Reading a binding surface on a DinB family protein, one replacement at a time

The surface of the target that the binder covers is a broad, mostly nonpolar patch, built from loops and the helices beside them, with a few charged and polar residues among the oily ones. The target is a DinB family protein from Pedobacter, and the binder is a 75-residue minibinder with three helices and a short tail. Structures and outcomes alike are computed here: they are reasonable guesses from a prediction model, not measurements.

Target sequence: MNKNEIVKELKSTITEFQQLISSFDEQQLNAVPFEGSWTPAQVARHICKANSGFAEALNGPVQDTDRAPDQSVKTIERIMLDFTTKMNAPAFILPEMKAYNKERLINTLEDIKVDVSKAVTDLDLTQTCLSFELPGLGQVTRLEAVYFMIYHTQRHAHQLKNIKNKHAVN

Starting binder sequence: SKEKALALFLLEEMKNILDKAMEEKKDGPEDYREFLKNLKKEVEELEKKVKEDGSSEDISKVFFIYYFLYIVYFQ

Folding the sequences together gives this model.
């Protein structure tokens, strides 16, 4: 819809995620909170890896869109923010088992915030990204891709809040 | 190959994940049900390609889709 509103939501989403990471002390940041869980640092590292190339992907080849450019935004939100369907996971896809530095994670997230905000500001968000597909949804517009990033980050913010709540109850 | 065997294993796991999700969402929003149906079809088509040839591109796509399902349905 409005680029200023999108940039505000993007920035606030990443800022909230940075604040959540900052709120774990160093021991908690790199500790497995319960069996089968990522550490808070691993969650943050995942978001860093997922989003670090995102501005480049948005700047990739595009074509004109033959539908409403926001057509999939609600569906993306519904999928990414559905916390009701859970399954037992095999642990074979785990982040690297190492300690991560809190400040480096926060600084990387800041760089991502700046780079993606600039891309949102500069680019025509109504165009279809040819270099970006979502499983089950296919090719998406830049607008839809940005909302995927926002909702994906919010999903992991929810995960961090759950980890923090388990520490508070115990 | 070792990568191909792992990809085939993950494809089977993805079909099971998607079947469960489709059952849980059978009375849910139409767009979510269509997403699951489309993704199940994509996984089935990718399974055929991996069984026939198992190119590195196809195997990488298996890992990408599994990772996507992992972040949505695990944790």
């Amino acid at each position: 819809m409005n680029k200023n509103e999108i940039v505000k939501e993007l920035k606030s989403t990443i800022t909230e995620f940075q604040q959540l990471i900052s709120s774990f002390d160093e021991q908690q940041l790199n500790a497995v909170p319960f069996e089968g869980s990522w550490t808070p640092a691993q969650v943050a590292r995942h978001i860093c890896k997922a989003n670090s190339g995102f501005a480049e992907a948005l700047n990739g080849p595009v074509q004109d869109t033959d539908r409403a450019p926001d057509q999939s935004v609600k569906t993306i939100e519904r999928i990414m923010l559905d916390f009701t369907t859970k399954m037992n996971a095999p642990a074979f896809i785990l982040p690297e088992m190492k300690a991560y530095n809190k400040e480096r994670l926060i600084n990387t997230l800041e760089d991502i915030k700046v780079d993606v905000s600039k891309a949102v500001t500069d680019l025509d968000l109504t165009q279809t990204c040819l270099s970006f597909e979502l499983p089950g949804l296919g090719q998406v517009t830049r607008l839809e891709a940005v909302y995927f990033m926002i909702y994906h980050t919010q999903r992991h913010a929810h995960q961090l809040k759950n980890i923090k709540n388990k520490h508070a109850v115990n | 190959s070792k990568e191909k065997a792992l990809a085939l294993f993950l494809l089977e796991e993805m079909k099971n994940i998607l079947d469960k999700a489709m059952e849980e969402k059978k009375d849910g929003p139409e767009d979510y049900r269509e997403f699951l149906k489309n993704l199940k079809k994509e996984v089935e088509e990718l399974e055929k390609k991996v069984k026939e040839d198992g190119s590195s591109e196809d195997i990488s796509k298996v890992f990408f889709i599994y990772y996507f399902l992992y972040i949505v349905y695990f944790q």

In the starting model, helix 1 of the binder runs past the target's F92, M87 and T85, and the binder's K25 forms a salt bridge with the target's D82. Helix 2 brings D31 to R78, Y32 to I79 and D82, and F35 and L39 to the loop around P135 and G136. Helix 3 and the tail cover P135, H46, W38 and the stretch from T85 to A89. This design is the first "current lead"; each variant below is compared with the lead of its moment.

1. Q: F9 sits on helix 1 of the binder. What happens when F9K trades its aromatic ring for a long, positively charged chain?
A: The replacement is predicted to be neutral, and the lead stays as it is. F9 has no steady contact with the target, so there is little to lose. K9 does reach the target's F92, but that new touch brings no computed gain.

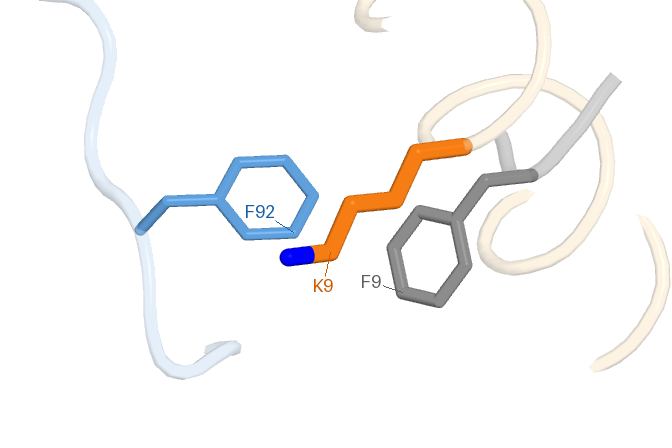
The F9K replacement beside the target's F92, with the old side chain gray, the new one orange and target residues blue. Each close-up shows one of several predicted models, with close polar atoms joined by dashes; some don't hold up in repeat predictions, and the text doesn't count them.

2. Q: F64 lies on helix 3. F64Y keeps the ring and adds a hydroxyl. Does the addition matter?
A: This variant is a better predicted binder and becomes the current lead, so Y64 is carried forward. F64 rests against the target's P135; Y64 does too, and its side chain also hydrogen-bonds to the backbone of E133. That extra bond is a likely reason for the gain. Nearby contacts also shift: Y73 leaves T85 and M87 and now lies against I79, M80 and P135.

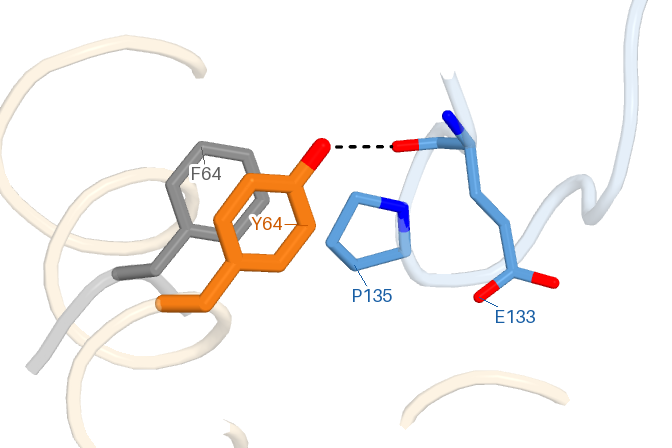
The F64Y replacement beside the target's E133 and P135.

3. Q: Two replacements on helix 3 come together: K61R, which keeps the positive charge, and Y73F, which removes a hydroxyl. How does the pair fare?
A: Computed binding goes down, and the lead is kept. R61 gains a salt bridge with the target's E133, where K61 had almost no contact. Y73 touches I79, M80 and P135, with a side-chain hydrogen bond to the backbone of P135 and a backbone one to R155; F73 has none of these and lies against T85 and M87 instead. The lost contacts may outweigh the new salt bridge, though the pair cannot be split.

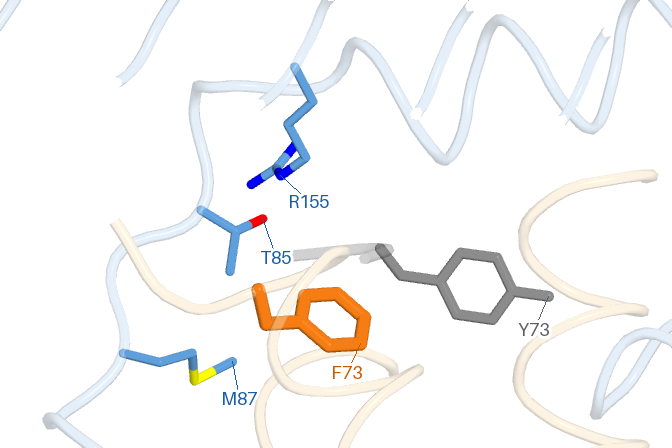
The Y73F replacement near the target's T85, M87 and R155, with the old binder laid onto the new pose.

4. Q: I65, also on helix 3, becomes leucine in I65L, an exchange of one nonpolar side chain for another of the same size. Is the difference felt?
A: The calculation rates the two about equal, and the lead does not change. Both side chains rest against the target's P135, presumably because either shape offers a similar oily surface.

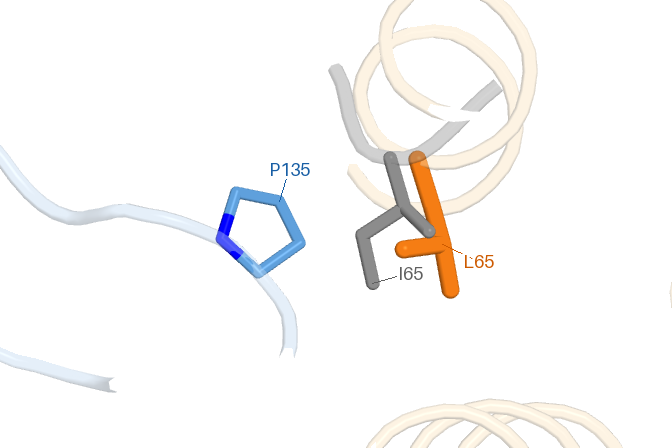
The I65L replacement beside the target's P135.

5. Q: I17T puts a smaller, more polar residue on helix 1, and Q75S shortens a polar side chain in the tail. What do they do together?
A: The pair is favored by the calculation, and both replacements enter the current lead. T17 still touches the target's M87, as I17 does. Q75 lies against W38 and H156 and bonds to R155 through its backbone; S75 gives up the first two contacts, keeps the backbone bond and adds a side-chain hydrogen bond to R155. That bond may help, but nothing here separates the two replacements.

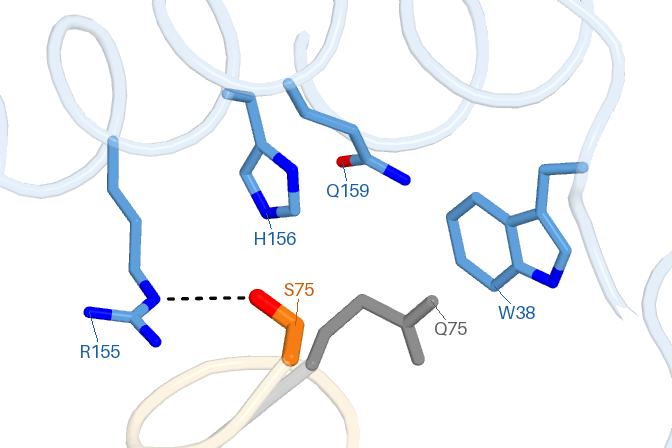
The Q75S replacement near the target's W38, R155, H156 and Q159.

6. Q: Y73D swaps the large aromatic residue near the end of helix 3 for a small, negatively charged one. Can aspartate serve here?
A: It is strongly disfavored by the calculation, and Y73 stays. The tyrosine's contacts with I79, M80 and P135 vanish, as do its hydrogen bonds to P135 and R155. D73 sits by T85, K86 and M87 instead. A small charged group probably cannot replace a ring among nonpolar neighbors.

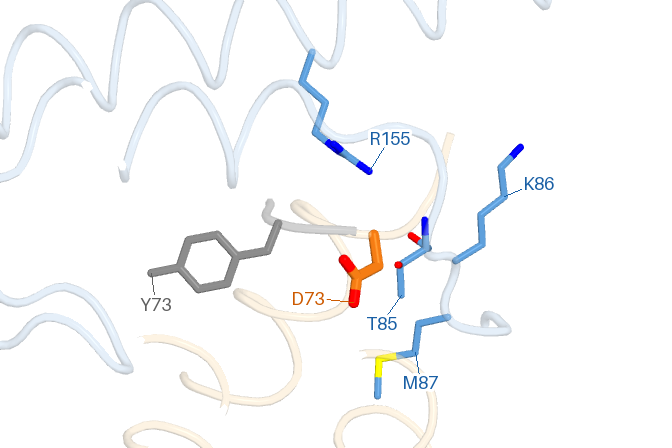
The Y73D replacement near the target's T85, K86, M87 and R155, with the old binder laid onto the new pose.

7. Q: L39I reshapes a nonpolar side chain on helix 2, while I71F puts a ring on helix 3. Does the combination shift the balance?
A: No clear change is predicted, so the lead remains without them. I39 keeps the contacts of L39 with the target's P135 and G136. I71 touches W38 and H46; F71 touches W38 and A89, and its backbone bonds to H46 and H156. Elsewhere, Y32 loses its hydrogen bond to D82. Gains and losses seem to cancel.

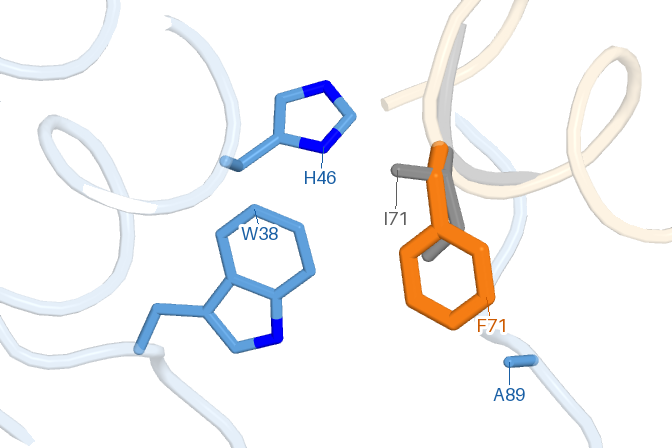
The I71F replacement near the target's W38, H46 and A89.

8. Q: E13I replaces a charged residue with a nonpolar one on helix 1, and Y32Q replaces a ring with a polar chain on helix 2. What is the joint effect?
A: The variant is a far poorer predicted binder, and both replacements are dropped. I13 touches the target's P90 just as E13 does. Y32 covers R78, I79 and D82 and hydrogen-bonds to D82, whereas Q32 keeps only R78. The missing ring is a plausible cause, but the two changes are not tested apart.

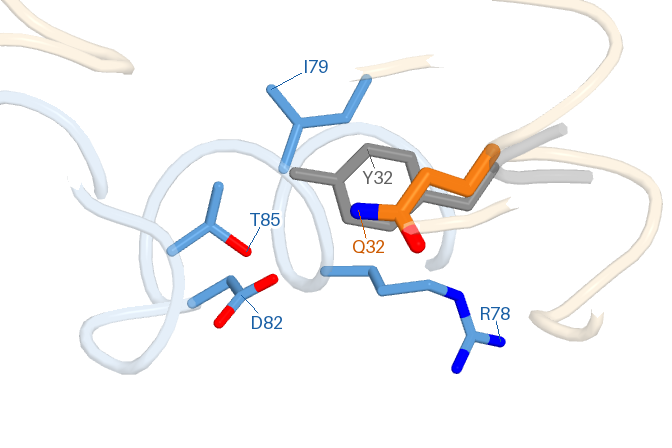
The Y32Q replacement near the target's R78, I79, D82 and T85.

9. Q: F35 is on helix 2, and F35Y adds one hydroxyl to its ring. Does this position welcome it?
A: The replacement is predicted to be highly deleterious, and F35 stays. The listed contacts hardly explain so large a drop: Y35 still lies against the target's I79, G136 and L137, and only D31's packing against R78 is lost. Perhaps the polar hydroxyl is poorly placed, since it has no recorded hydrogen bond to the target.

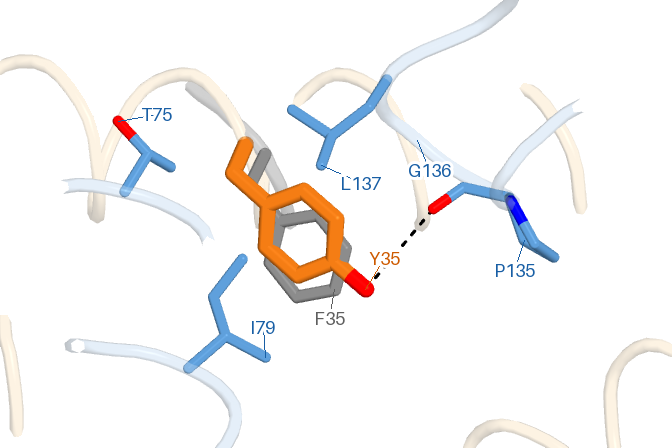
The F35Y replacement near the target's T75, I79, P135, G136 and L137.

10. Q: A21L enlarges a small residue on helix 1, and N38L makes a polar position on helix 2 nonpolar. Does more oily surface help?
A: Computed binding falls, and the lead is unchanged. L21 gains contact with the target's T85 and M87, but L38 nearly loses the G136 contact that N38 has. The tail suffers too, as F74 loses K86 and its backbone hydrogen bond with M87. The added bulk may disturb the tail, though either replacement could be to blame.

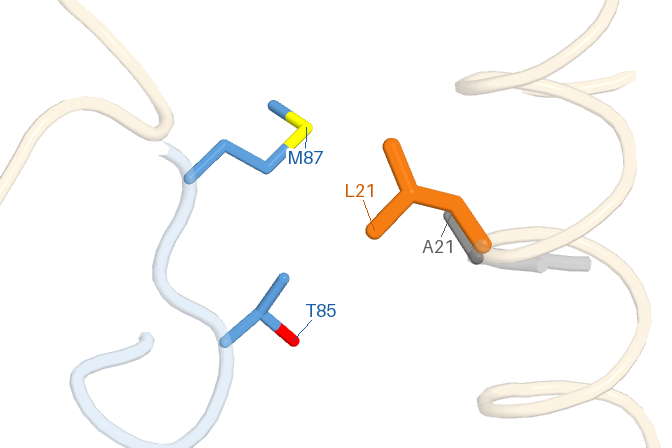
The A21L replacement beside the target's T85 and M87.

11. Q: Y66F and Y73F each strip a hydroxyl from a helix 3 tyrosine. Are the rings enough?
A: This variant is a much poorer predicted binder, and both tyrosines stay. F66 keeps the target's P90 and I93 and adds M87. F73 again leaves I79, M80 and P135 for T85 and M87, losing the side-chain bond to P135 and the backbone bond to R155. The missing hydroxyl at 73 may matter, but the pairing leaves that open.

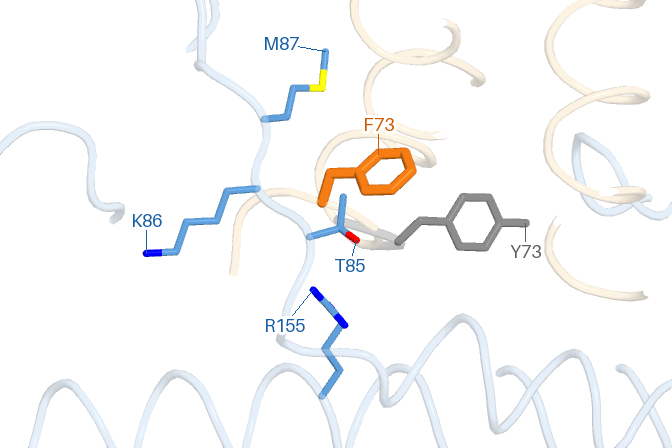
The Y73F replacement near the target's T85, K86, M87 and R155, with the old binder laid onto the new pose.

12. Q: Y66T removes a ring from helix 3, while F74W enlarges one in the tail. Does one make up for the other?
A: The pair is disfavored by the calculation and is not kept. T66 loses the target's P90 and has only a faint contact with I93. W74 reaches M87, A89, P90 and I93, but gives up T85, K86 and the backbone hydrogen bond with M87 that F74 has. The larger ring may simply not fit the same place; the share of each replacement is unknown.

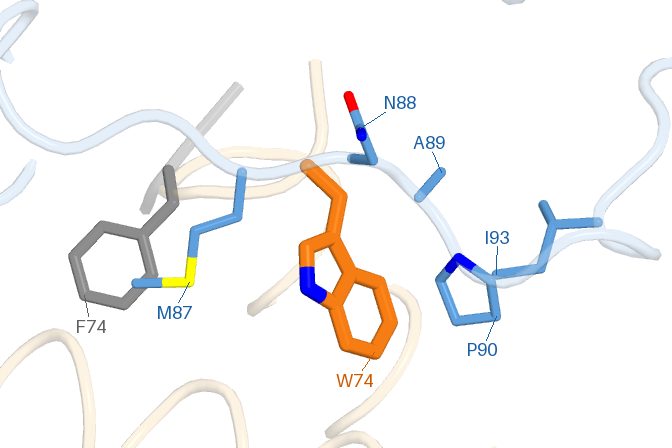
The F74W replacement near the target's M87, N88, A89, P90 and I93, with the old binder laid onto the new pose.

13. Q: Y70L and I71T alter neighbors on helix 3, one losing its ring and the other turning smaller and more polar. What follows?
A: The variant is a poorer predicted binder, and the lead holds. Y70 spans the target's M87, N88, A89 and P90; L70 keeps only M87 and A89. T71 exchanges W38 and H46 for H152 and a backbone bond to R155. Reduced nonpolar cover is a likely factor, with the blame shared or unassigned.

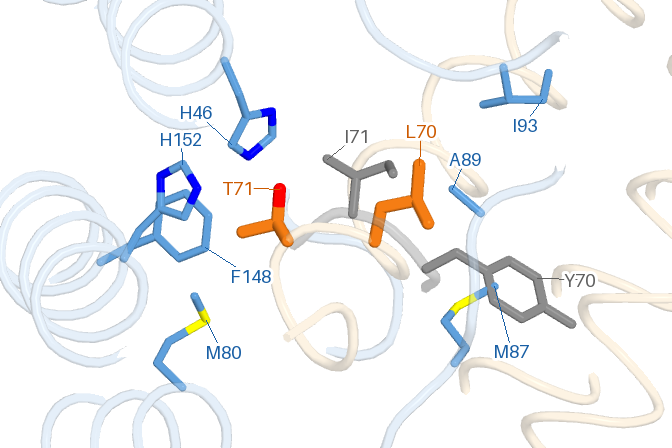
The Y70L and I71T replacements near the target's H46, M80, M87, A89, I93, F148 and H152.

14. Q: F74H, alone in the tail, keeps an aromatic ring but makes it more polar. Will that do?
A: It is predicted to be deleterious, and F74 remains. F74 lies against the target's T85, K86 and M87 and pairs with M87 through the backbone. H74 makes only faint contacts and loses that pairing. New hydrogen bonds from Y67 to H46 and from Y70 to W38 do not rescue it. Histidine's polarity probably suits this spot less well.

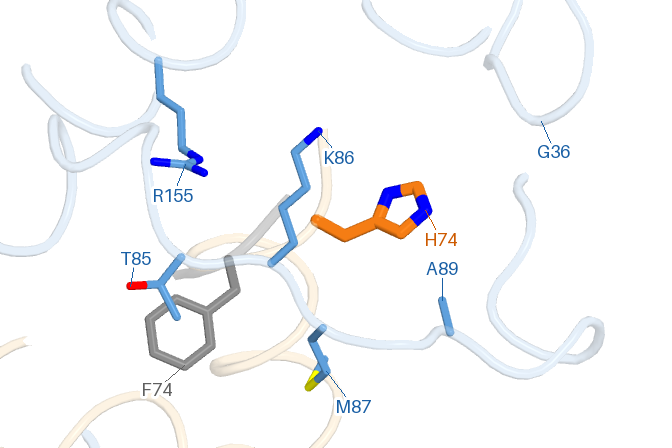
The F74H replacement near the target's G36, T85, K86, M87, A89 and R155.

15. Q: L39Q puts a polar side chain of similar length on helix 2. Is contact alone enough?
A: Computed binding goes down, and L39 is retained. Q39 still touches the target's P135 and G136, so the contact list shows little beyond D31 losing its packing against R78. A polar group against this mostly nonpolar loop is a plausible cost.

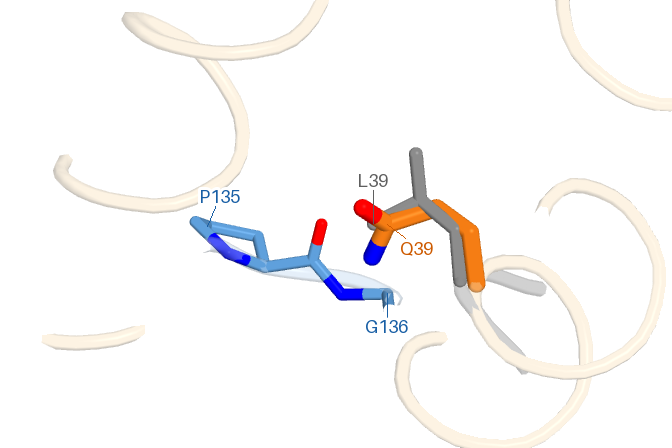
The L39Q replacement beside the target's P135 and G136.

16. Q: F74L and S75T change both tail residues, the first losing its ring and the second gaining a methyl group. How does the tail respond?
A: The calculation disfavors the pair, and the lead keeps F74 and S75. L74 holds the target's T85 and M87 but loses K86 and the backbone bond with M87. T75 loses both hydrogen bonds to R155 that S75 makes. Either loss could contribute.

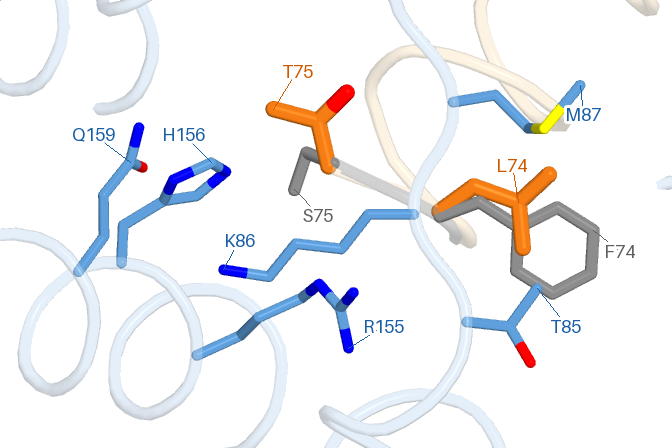
The F74L and S75T replacements near the target's T85, K86, M87, R155, H156 and Q159.

The best design overall is therefore the starting one with F64Y, I17T and Q75S. It is a far better predicted binder than the start, and the model is confident in its interface.

Final binder sequence: SKEKALALFLLEEMKNTLDKAMEEKKDGPEDYREFLKNLKKEVEELEKKVKEDGSSEDISKVFYIYYFLYIVYFS

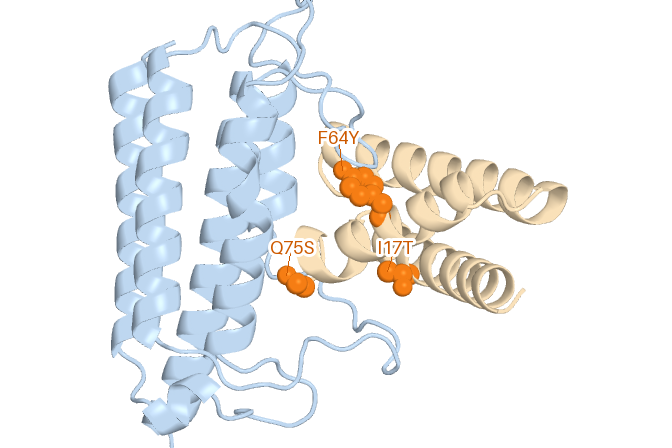
The whole final complex, with the target pale blue, the binder pale orange and the side chains that differ from the start shown as orange spheres.

What does this target want from a binder? The predictions favor nonpolar side chains against the P135–G136 loop: F35 without a hydroxyl, leucine rather than glutamine at 39, and either isoleucine or leucine at 65. At 64, tyrosine is favored over phenylalanine, joining ring contact to a hydrogen bond with the backbone of E133. Tyrosine also looks best at 73: aspartate alone is strongly disfavored, and phenylalanine does poorly in both pairs that include it. At 74, phenylalanine is the safest choice beside T85, K86 and M87; histidine alone costs predicted binding, and tryptophan and leucine fare badly in pairs. Keeping Y32 near R78, I79 and D82, and Y70 over M87 to P90, seems wise, though both were tested only in company. Serine at 75 and threonine at 17 come as a favored pair whose credit cannot be divided. What to avoid is polarity or charge where the surface is oily, and the assumption that a new contact, or even a new salt bridge, must improve predicted binding.